Biochemist: The target is an acylphosphatase, or possibly one domain of it, from an uncultured Roseobacter species. Its sequence is MTCGAILTLTGQLSAESALPWIHHRGQLLNLAGWVRREDDQTIRMALAGPEPLIEAMEIACSLGPGDVLVDTITRARHTFDEKPDTFVML

The binder is an antibody Fv, with heavy (H:) and light (L:) chains each numbered sequentially. It starts as VH: QVQLQQSDAELVKPGASVKISCKASGYTSTNNQMHWAKQKPEQGLEWIGYINFKNGETKYNEKFKGKATLTADKSSSTAYMQLNSLTSEDSAVYFCKRNYFKHWGQGTTLTVSS VL: DIQMTQSPASLSVSVGETVTITCRASENIDLRLAWYQQKQGKSPQLLVYAGFLLADGVPSRFSGSGSGTQYSLKINSLQSEDFGSYYCQHYYRDPKTFGGGTRLEIK

A model of the two together, with the target as the first chain:
């Protein structure tokens, strides 16, 4: 079953590697949607896919790559106007 | 850098109680839960329960209700597990862990000996 | 409670061999499965979560697979540092129980 979610990460997220790392994880999980840096302390993503795989992205972000510190992750329900078929880095 | 430092090994007599500590450092954490697990050399790992540093909420594996009591001190970033009415079955290494999957303490060996 | 049945309990193998360890859950856990490695005298270290996703820094010779109730951890071309114990754990609901473990020993 496909779910939609917005994840918002806050923390020390300025490392240039952070966005590509998250993008790669989304591709490994076969999730669709997008990921975008809002600023040096905020990254946001919209995810479409099965609940266990969206949960896996939450886990991945909480573990993080070694060069970032994720302080908070918030999740909200999200409805896509049209179901995305790729995971894009904006 | 996340580190969890547990209190030293304990040698205790049957019937006593013990309180094991787990101090977290280097945290601004997305997970407010401290989990505890028991490991006997021949029997693998058992999940005991967790305590939430933010609101004090606890959840226990039914097997450990009455045996274990979890508390926390947010100001010192320290979680505690008290084990009561000790028997030889309680002899084990006890681990704290901050994230479900990562950031384990070094373990605290408890030996209950008559 | 969800019971995790892990096999084999122990395995004696040589460096360079390929090893497969399995876990069966008593109920559908829908990919909420983690694998850990534990060296003697050390705490467990995460290898895999979501049934198949490698934790950061874990060598690619490790792979996880499975769905529903049946999951496997595979170690290709085993290295000397891979000897130790391995555990699965479900995280579908509380209590988050562990498998009985697999001791991987050098032949």
């Amino acid at each position: 079953m496909t779910c939609g979610a917005i994840l918002t990460l806050t923390g020390q997220l300025s490392a240039e590697s952070a966005l590509p790392w998250i993008h790669h994880r989304g591709q490994l999980l076969n999730l669709a949607g997008w990921v975008r840096r809002e600023d040096d302390q905020t990254i946001r993503m919209a995810l479409a896919g099965p609940e266990p795989l969206i949960e896996a992205m939450e886990i991945a972000c909480s573990l993080g790559p070694g060069d970032v510190l994720v302080d908070t992750i918030t999740r909200a329900r999200h409805t896509f106007d049209e179901k995305p078929d790729t995971f894009v880095m904006l | 850098q996340v580190q969890l430092q547990q209190s030293d090994a304990e040698l205790v007599k049957p019937g006593a109680s013990v309180k094991i500590s787990c101090k977290a450092s280097g945290y601004t954490s997305t997970n407010n839960q401290m989990h505890w697990a028991k490991q006997k050399p021949e029997q693998g790992l058992e999940w005991i329960g967790y305590i939430n540093f933010k609101n004090g909420e606890t959840k226990y594996n039914e097997k450990f209700k009455g045996k274990a009591t979890l508390t926390a001190d947010k100001s010192s970033s320290t979680a505690y597990m008290q084990l009561n009415s000790l028997t030889s079955e309680d002899s084990a290494v006890y681990f704290c862990k901050r994230n479900y999957f990562k950031h384990w303490g070094q373990g605290t060996t408890l030996t209950v000996s008559s | 409670d969800i019971q995790m049945t892990q096999s084999p309990a122990s395995l004696s193998v040589s460096v360079g061999e390929t090893v497969t360890i399995t876990c069966r859950a008593s109920e559908n856990i829908d990919l909420r499965l983690a694998w850990y490695q534990q060296k003697q005298g050390k705490s467990p270290q995460l290898l895999v979560y979501a049934g198949f996703l490698l934790a950061d820094g874990v060598p690619s010779r490790f792979s996880g697979s499975g769905s529903g109730t049946q999951y496997s951890l595979k170690i290709n071309s085993l290295q000397s540092e891979d000897f130790g114990s391995y555990y699965c754990q479900h995280y579908y609901r509380d209590p988050k129980t562990f498998g009985g473990g697999t001791r991987l020993e050098i032949k």

Where is the site?

Structural biologist: Mostly on target helices, one stretch running from Trp21 to Leu29 and another from Glu51 to Leu63, with a neighbouring loop and the strand from Val70 to Ile73. Every structure and outcome here comes from computational prediction, with no binding measured experimentally. Each design is compared with the parent sequence, the best one so far.

Biochemist: What does L:Arg32→Lys do in CDR-L1?

Structural biologist: Predicted affinity falls sharply. Arginine packs on target Pro52 and forms a salt bridge with target Glu55. Lysine keeps both, although packing on Pro52 passes from L:Leu31 to L:Asp30. Charge alone seems insufficient, so arginine's reach and flat guanidinium group may matter.

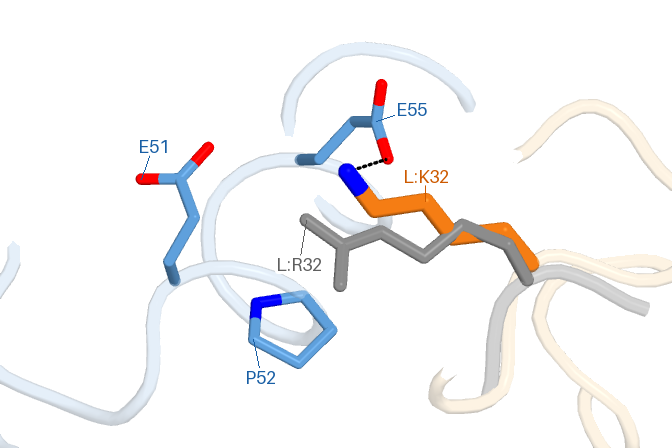
L:Arg32→Lys beside target Glu51, Pro52 and Glu55, with the old side chain gray, the new one orange and target residues blue. Dashes in these pictures mark polar contacts in a single prediction; the discussion ignores those that don't recur across predictions.

Biochemist: And H:Phe101→Ala, in CDR-H3?

Structural biologist: That design is expected to be a stronger binder, and it becomes the parent sequence. Phenylalanine packs on target Ile59, whereas alanine only grazes target Leu63. H:Asn99 also loses its hydrogen bond to target Ser62, and H:Lys102 its packing on Leu63. These losses don't explain a gain; perhaps removing the ring lets the loop settle more comfortably.

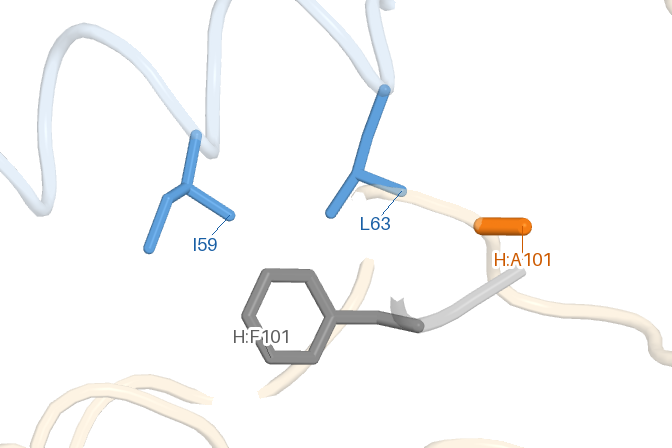
H:Phe101→Ala with target Ile59 and Leu63.

Biochemist: How does L:Asp30→Gly fare in CDR-L1?

Structural biologist: It is a predicted loss. Either residue only brushes target Pro52, but with glycine, L:Leu31 stops packing on that proline. H:Ser29 gains a hydrogen bond to the backbone of target Asp71, apparently without compensating. Glycine's flexibility may loosen the loop.

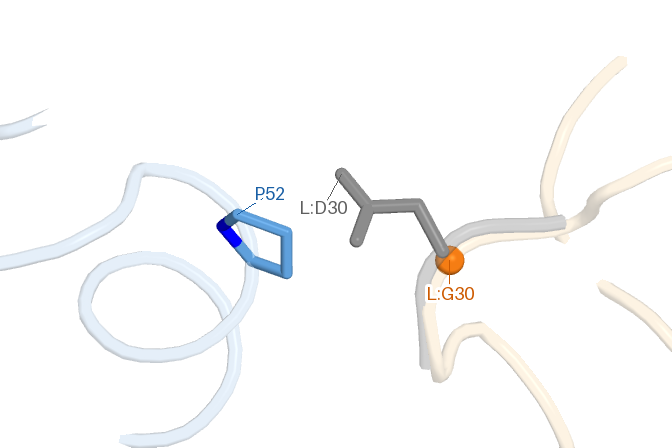
L:Asp30→Gly near target Pro52.

Biochemist: What about L:Leu53→Val, in CDR-L2?

Structural biologist: It is predicted to be tolerated, with no real gain, so the parent sequence stays. Leucine lies against target Arg25, Leu28 and Leu29, while the shorter valine scarcely reaches Leu29. The hydrogen bond from H:Ser29 to the target Asp71 backbone appears here too. Either it offsets the lost packing or leucine contributes little.

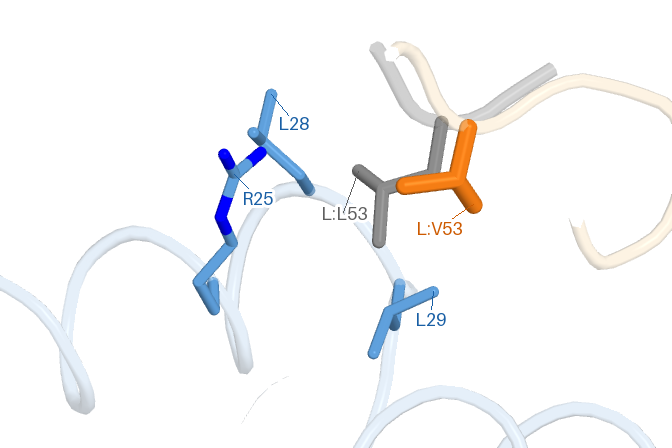
L:Leu53→Val facing target Arg25, Leu28 and Leu29.

Biochemist: What happens with L:Leu31→Trp in CDR-L1?

Structural biologist: We expect a weaker binder. Both side chains pack on target Pro52, so the contacts offer no clear reason. The large indole gains no new partner and may be harder to accommodate.

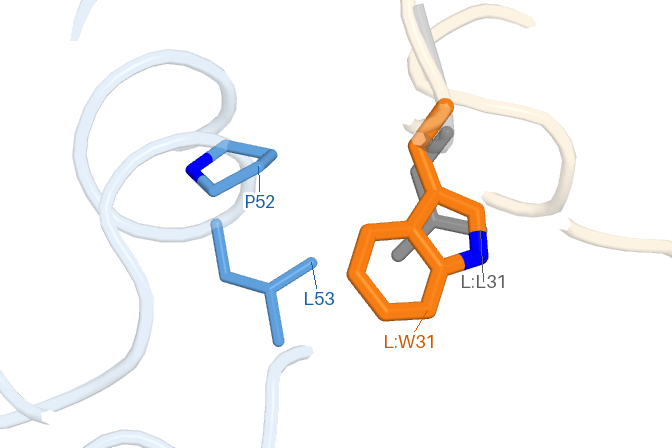
L:Leu31→Trp beside target Pro52 and Leu53.

Biochemist: And H:Thr28→Arg, in CDR-H1?

Structural biologist: Predicted affinity is about the same, and the change is not kept. Threonine rests on target Asp71, while arginine rests on target Leu69. The new positive charge forms no salt bridge with the aspartate, so this looks like an even trade of packing.

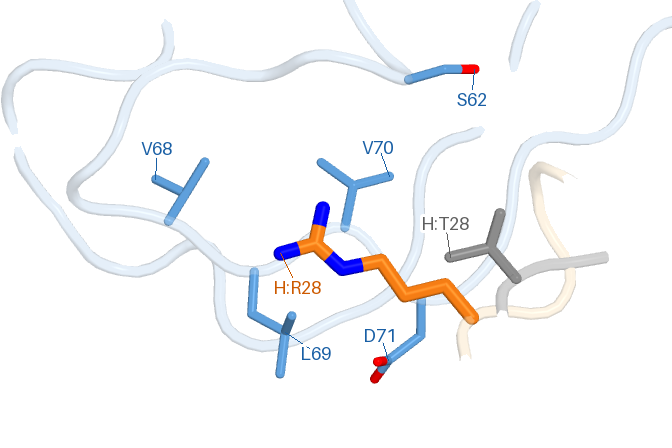
H:Thr28→Arg with target Ser62 and the stretch from Val68 to Asp71.

Biochemist: What comes of L:Arg32→Leu in CDR-L1?

Structural biologist: A large predicted loss. The complex can't be modelled with confidence, so the new contacts are unknown. Leucine might cover target Pro52, but it cannot replace arginine's salt bridge to target Glu55. Taken with the lysine result, this suggests the position needs both arginine's charge and its shape.

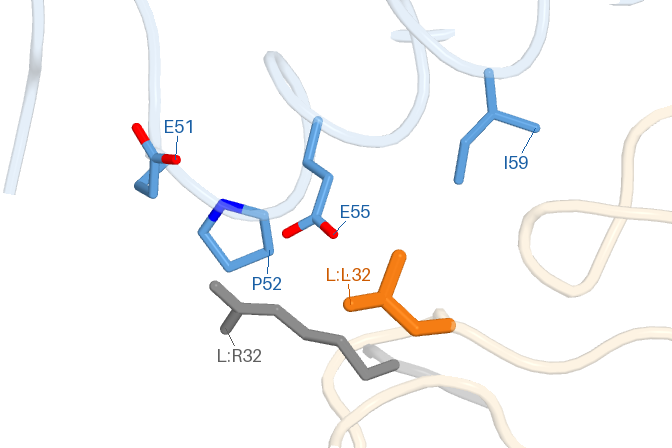
L:Arg32→Leu with target Glu51, Pro52, Glu55 and Ile59.

Biochemist: How about L:Tyr49→Arg, in the framework just before CDR-L2?

Structural biologist: It is predicted to be severely damaging, and no reliable binding arrangement emerges. Tyrosine packs against target Ile59, Ala60 and Leu63, a nonpolar helix surface. Arginine would probably bury a charge there with nothing to balance it.

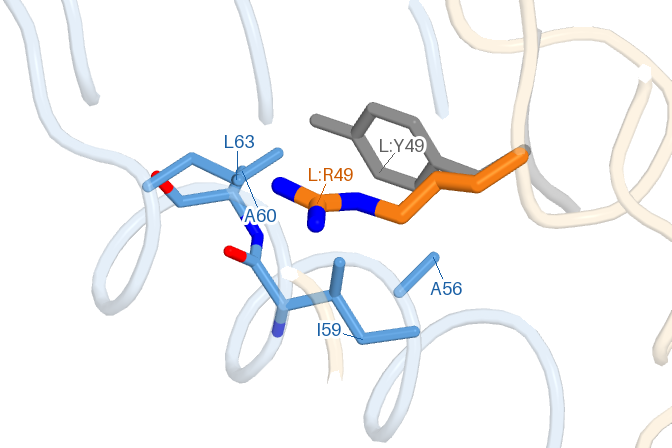
L:Tyr49→Arg laid onto the parent sequence's pose, with target Ala56, Ile59, Ala60 and Leu63.

Biochemist: And L:Tyr49→Lys?

Structural biologist: This design is expected to be a much weaker binder, again with its position on the target uncertain. A thin, flexible chain ending in a charge is presumably a poor substitute for a broad ring over target Ile59, Ala60 and Leu63.

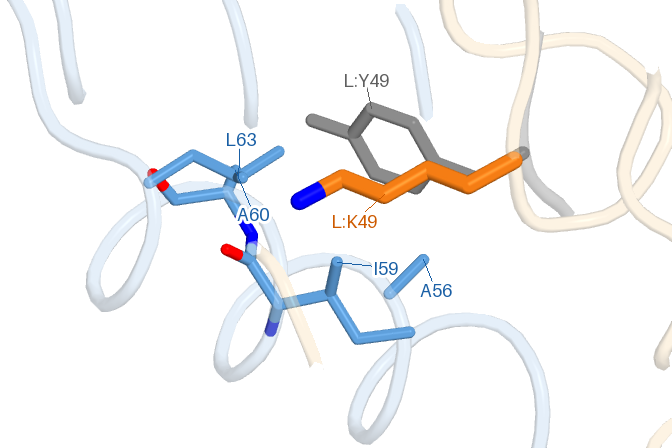
L:Tyr49→Lys superimposed on the parent sequence's pose, with target Ala56, Ile59, Ala60 and Leu63.

Biochemist: What does L:Ala50→Trp do in CDR-L2?

Structural biologist: Predicted affinity falls steeply. Alanine makes only glancing contact with target Ala56, and the tryptophan design gives no trustworthy complex. A light contact need not mean spare room: the indole probably crowds the helix or neighbouring binder residues.

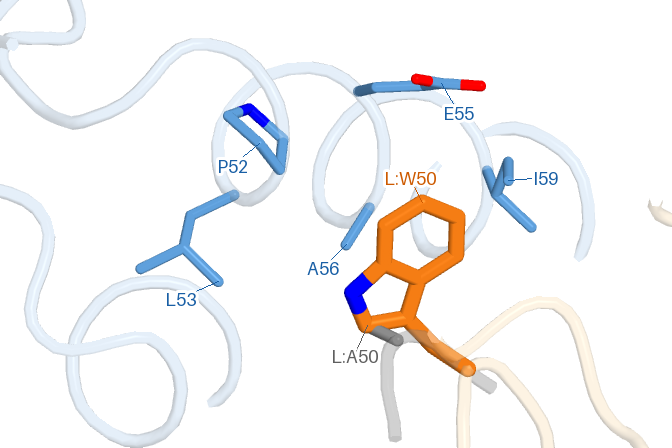
L:Ala50→Trp with target Pro52, Leu53, Glu55, Ala56 and Ile59.

Biochemist: How does L:Leu53→Met fare in CDR-L2?

Structural biologist: It is predicted to be advantageous and is carried into the parent sequence. Methionine keeps leucine's packing on target Leu28 and Leu29 but gives up target Arg25. Its flexible, unbranched chain may fit those leucines better. That is tentative, since valine loses most of this packing at no evident cost, and the contacts alone don't account for the gain.

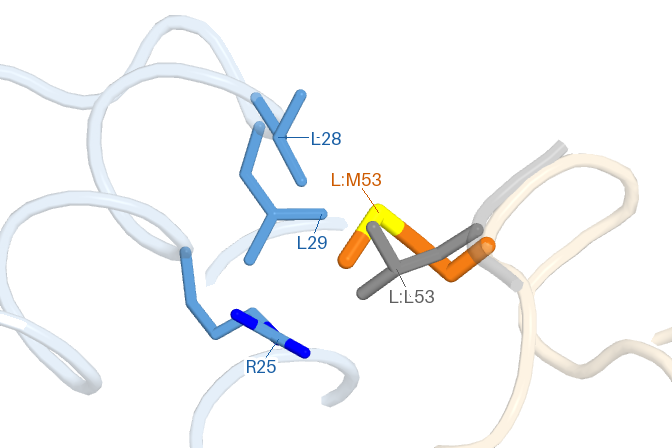
L:Leu53→Met facing target Arg25, Leu28 and Leu29.

Biochemist: What about L:Tyr49→Leu, in the framework?

Structural biologist: The predicted loss is large. In the current parent sequence, tyrosine spans target Ala56, Ile59, Ala60 and Leu63, whereas leucine reaches only Ile59. L:Leu46 also comes away from Leu63, and L:Met53 from target Leu28. Leucine is uncharged, so charge can't be the whole story at this position. All the replacements lack the broad aromatic ring, which may support the surrounding packing too.

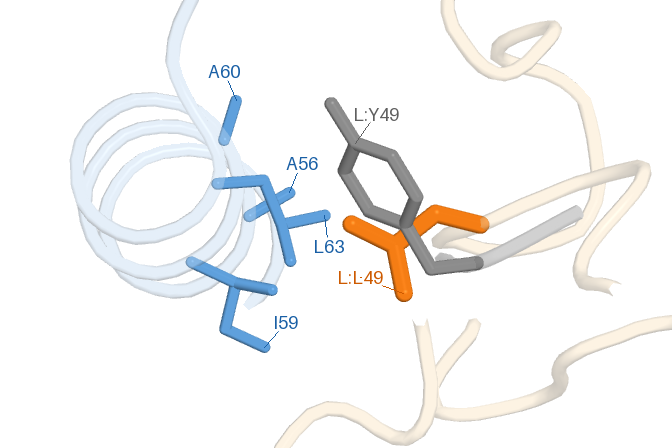
L:Tyr49→Leu with target Ala56, Ile59, Ala60 and Leu63.

Biochemist: And H:Thr28→Leu, in CDR-H1?

Structural biologist: That change is predicted to be neutral and is left out. Threonine now just skims target Val70 and Asp71, and leucine skims only Asp71. H:Tyr27 gains packing on Asp71, while H:Tyr100 loses it on target Ser62. As with arginine, the result suggests that this peripheral position has little influence.

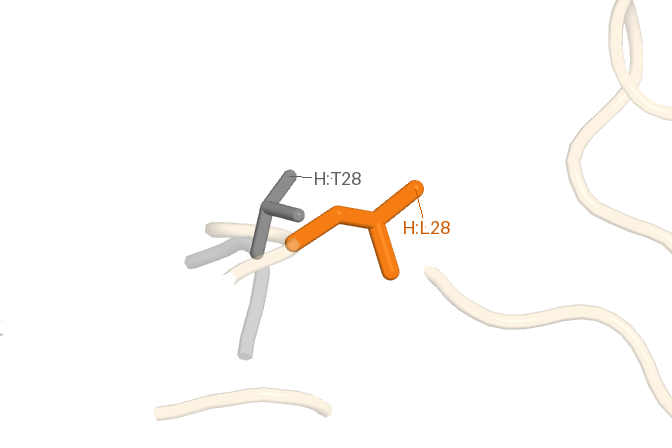
H:Thr28→Leu, with no target residue near enough to be drawn.

Biochemist: What happens with H:Tyr100→Phe in CDR-H3?

Structural biologist: Predicted affinity holds roughly steady, so tyrosine stays. It packs on target Ile59 and Ser62, and phenylalanine retains only Ile59. The hydroxyl and the serine contact therefore seem dispensable. The ring's own contribution remains untested.

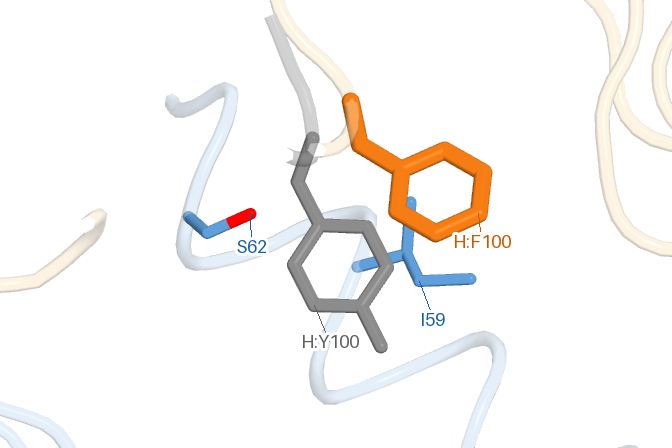
H:Tyr100→Phe beside target Ile59 and Ser62.

Biochemist: How about H:Thr30→Lys, in CDR-H1?

Structural biologist: There is no appreciable predicted gain or loss, and the parent sequence stands. Threonine sits against target Thr72 and Ile73. Lysine keeps Thr72 and forms no salt bridge with nearby target Asp71. This strand seems undemanding about the side chain that faces it.

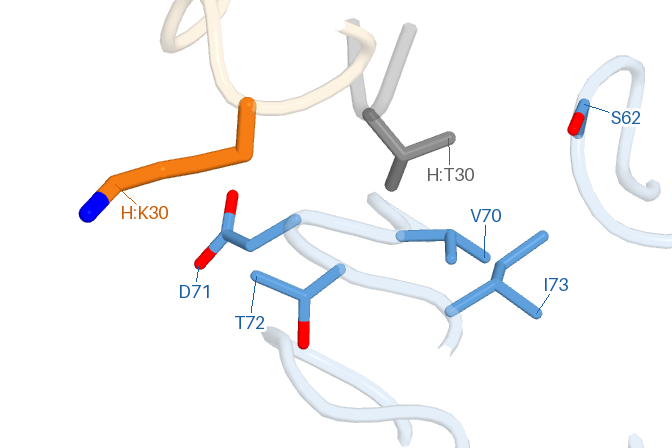
H:Thr30→Lys with target Ser62 and the strand from Val70 to Ile73.

Biochemist: And H:Tyr27→Leu, in the same loop?

Structural biologist: It is predicted to be tolerated, without improving on the parent sequence. Neither residue makes a lasting contact with the target, which probably explains why swapping the ring for an aliphatic chain matters so little.

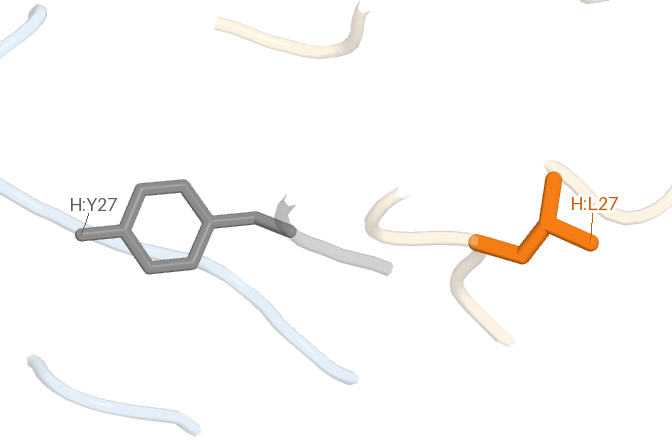
H:Tyr27→Leu, with the parent sequence laid onto the new pose and no target residue close enough to show.

Biochemist: Which design is best overall?

Structural biologist: The one carrying H:Phe101→Ala and L:Leu53→Met. It is expected to be a stronger binder than the starting antibody, and its interface is modelled with confidence. Its sequence is VH: QVQLQQSDAELVKPGASVKISCKASGYTSTNNQMHWAKQKPEQGLEWIGYINFKNGETKYNEKFKGKATLTADKSSSTAYMQLNSLTSEDSAVYFCKRNYAKHWGQGTTLTVSS VL: DIQMTQSPASLSVSVGETVTITCRASENIDLRLAWYQQKQGKSPQLLVYAGFMLADGVPSRFSGSGSGTQYSLKINSLQSEDFGSYYCQHYYRDPKTFGGGTRLEIK

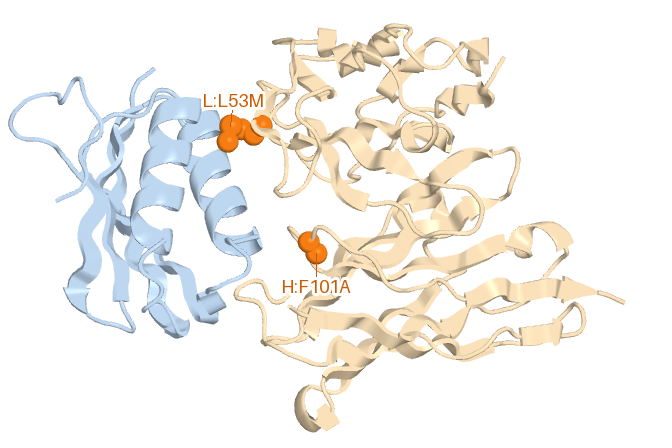
The whole final complex, with the target pale blue, the binder pale orange and the changed side chains, H:Ala101 and L:Met53, as orange spheres.

Biochemist: So what does this target want from a binder?

Structural biologist: The predictions favor an interface carried mainly by the light chain. They want a broad aromatic ring, L:Tyr49, across target Ala56, Ile59, Ala60 and Leu63, and specifically arginine, L:Arg32, at target Pro52 and Glu55. Around these, they prefer a small residue at L:50, leucine over tryptophan at L:31, aspartate over glycine at L:30, and methionine at L:53 against target Leu28 and Leu29.

Other modelled contacts are never varied, so their importance is unknown. L:Asp56 hydrogen-bonds to target Trp21 and forms a salt bridge with target Arg25, L:Phe52 packs on target Leu29 and Leu53, and L:Leu46 and L:Tyr91 cover target Leu63 and Ile59, respectively.

In the heavy chain, the predictions favor alanine over phenylalanine at H:101, accept either tyrosine or phenylalanine at H:100, and are indifferent to the changes tried at H:27, H:28 and H:30. Above all, they argue against a charged or smaller aliphatic residue in place of L:Tyr49, bulk at L:50, and replacing L:Arg32, even with lysine.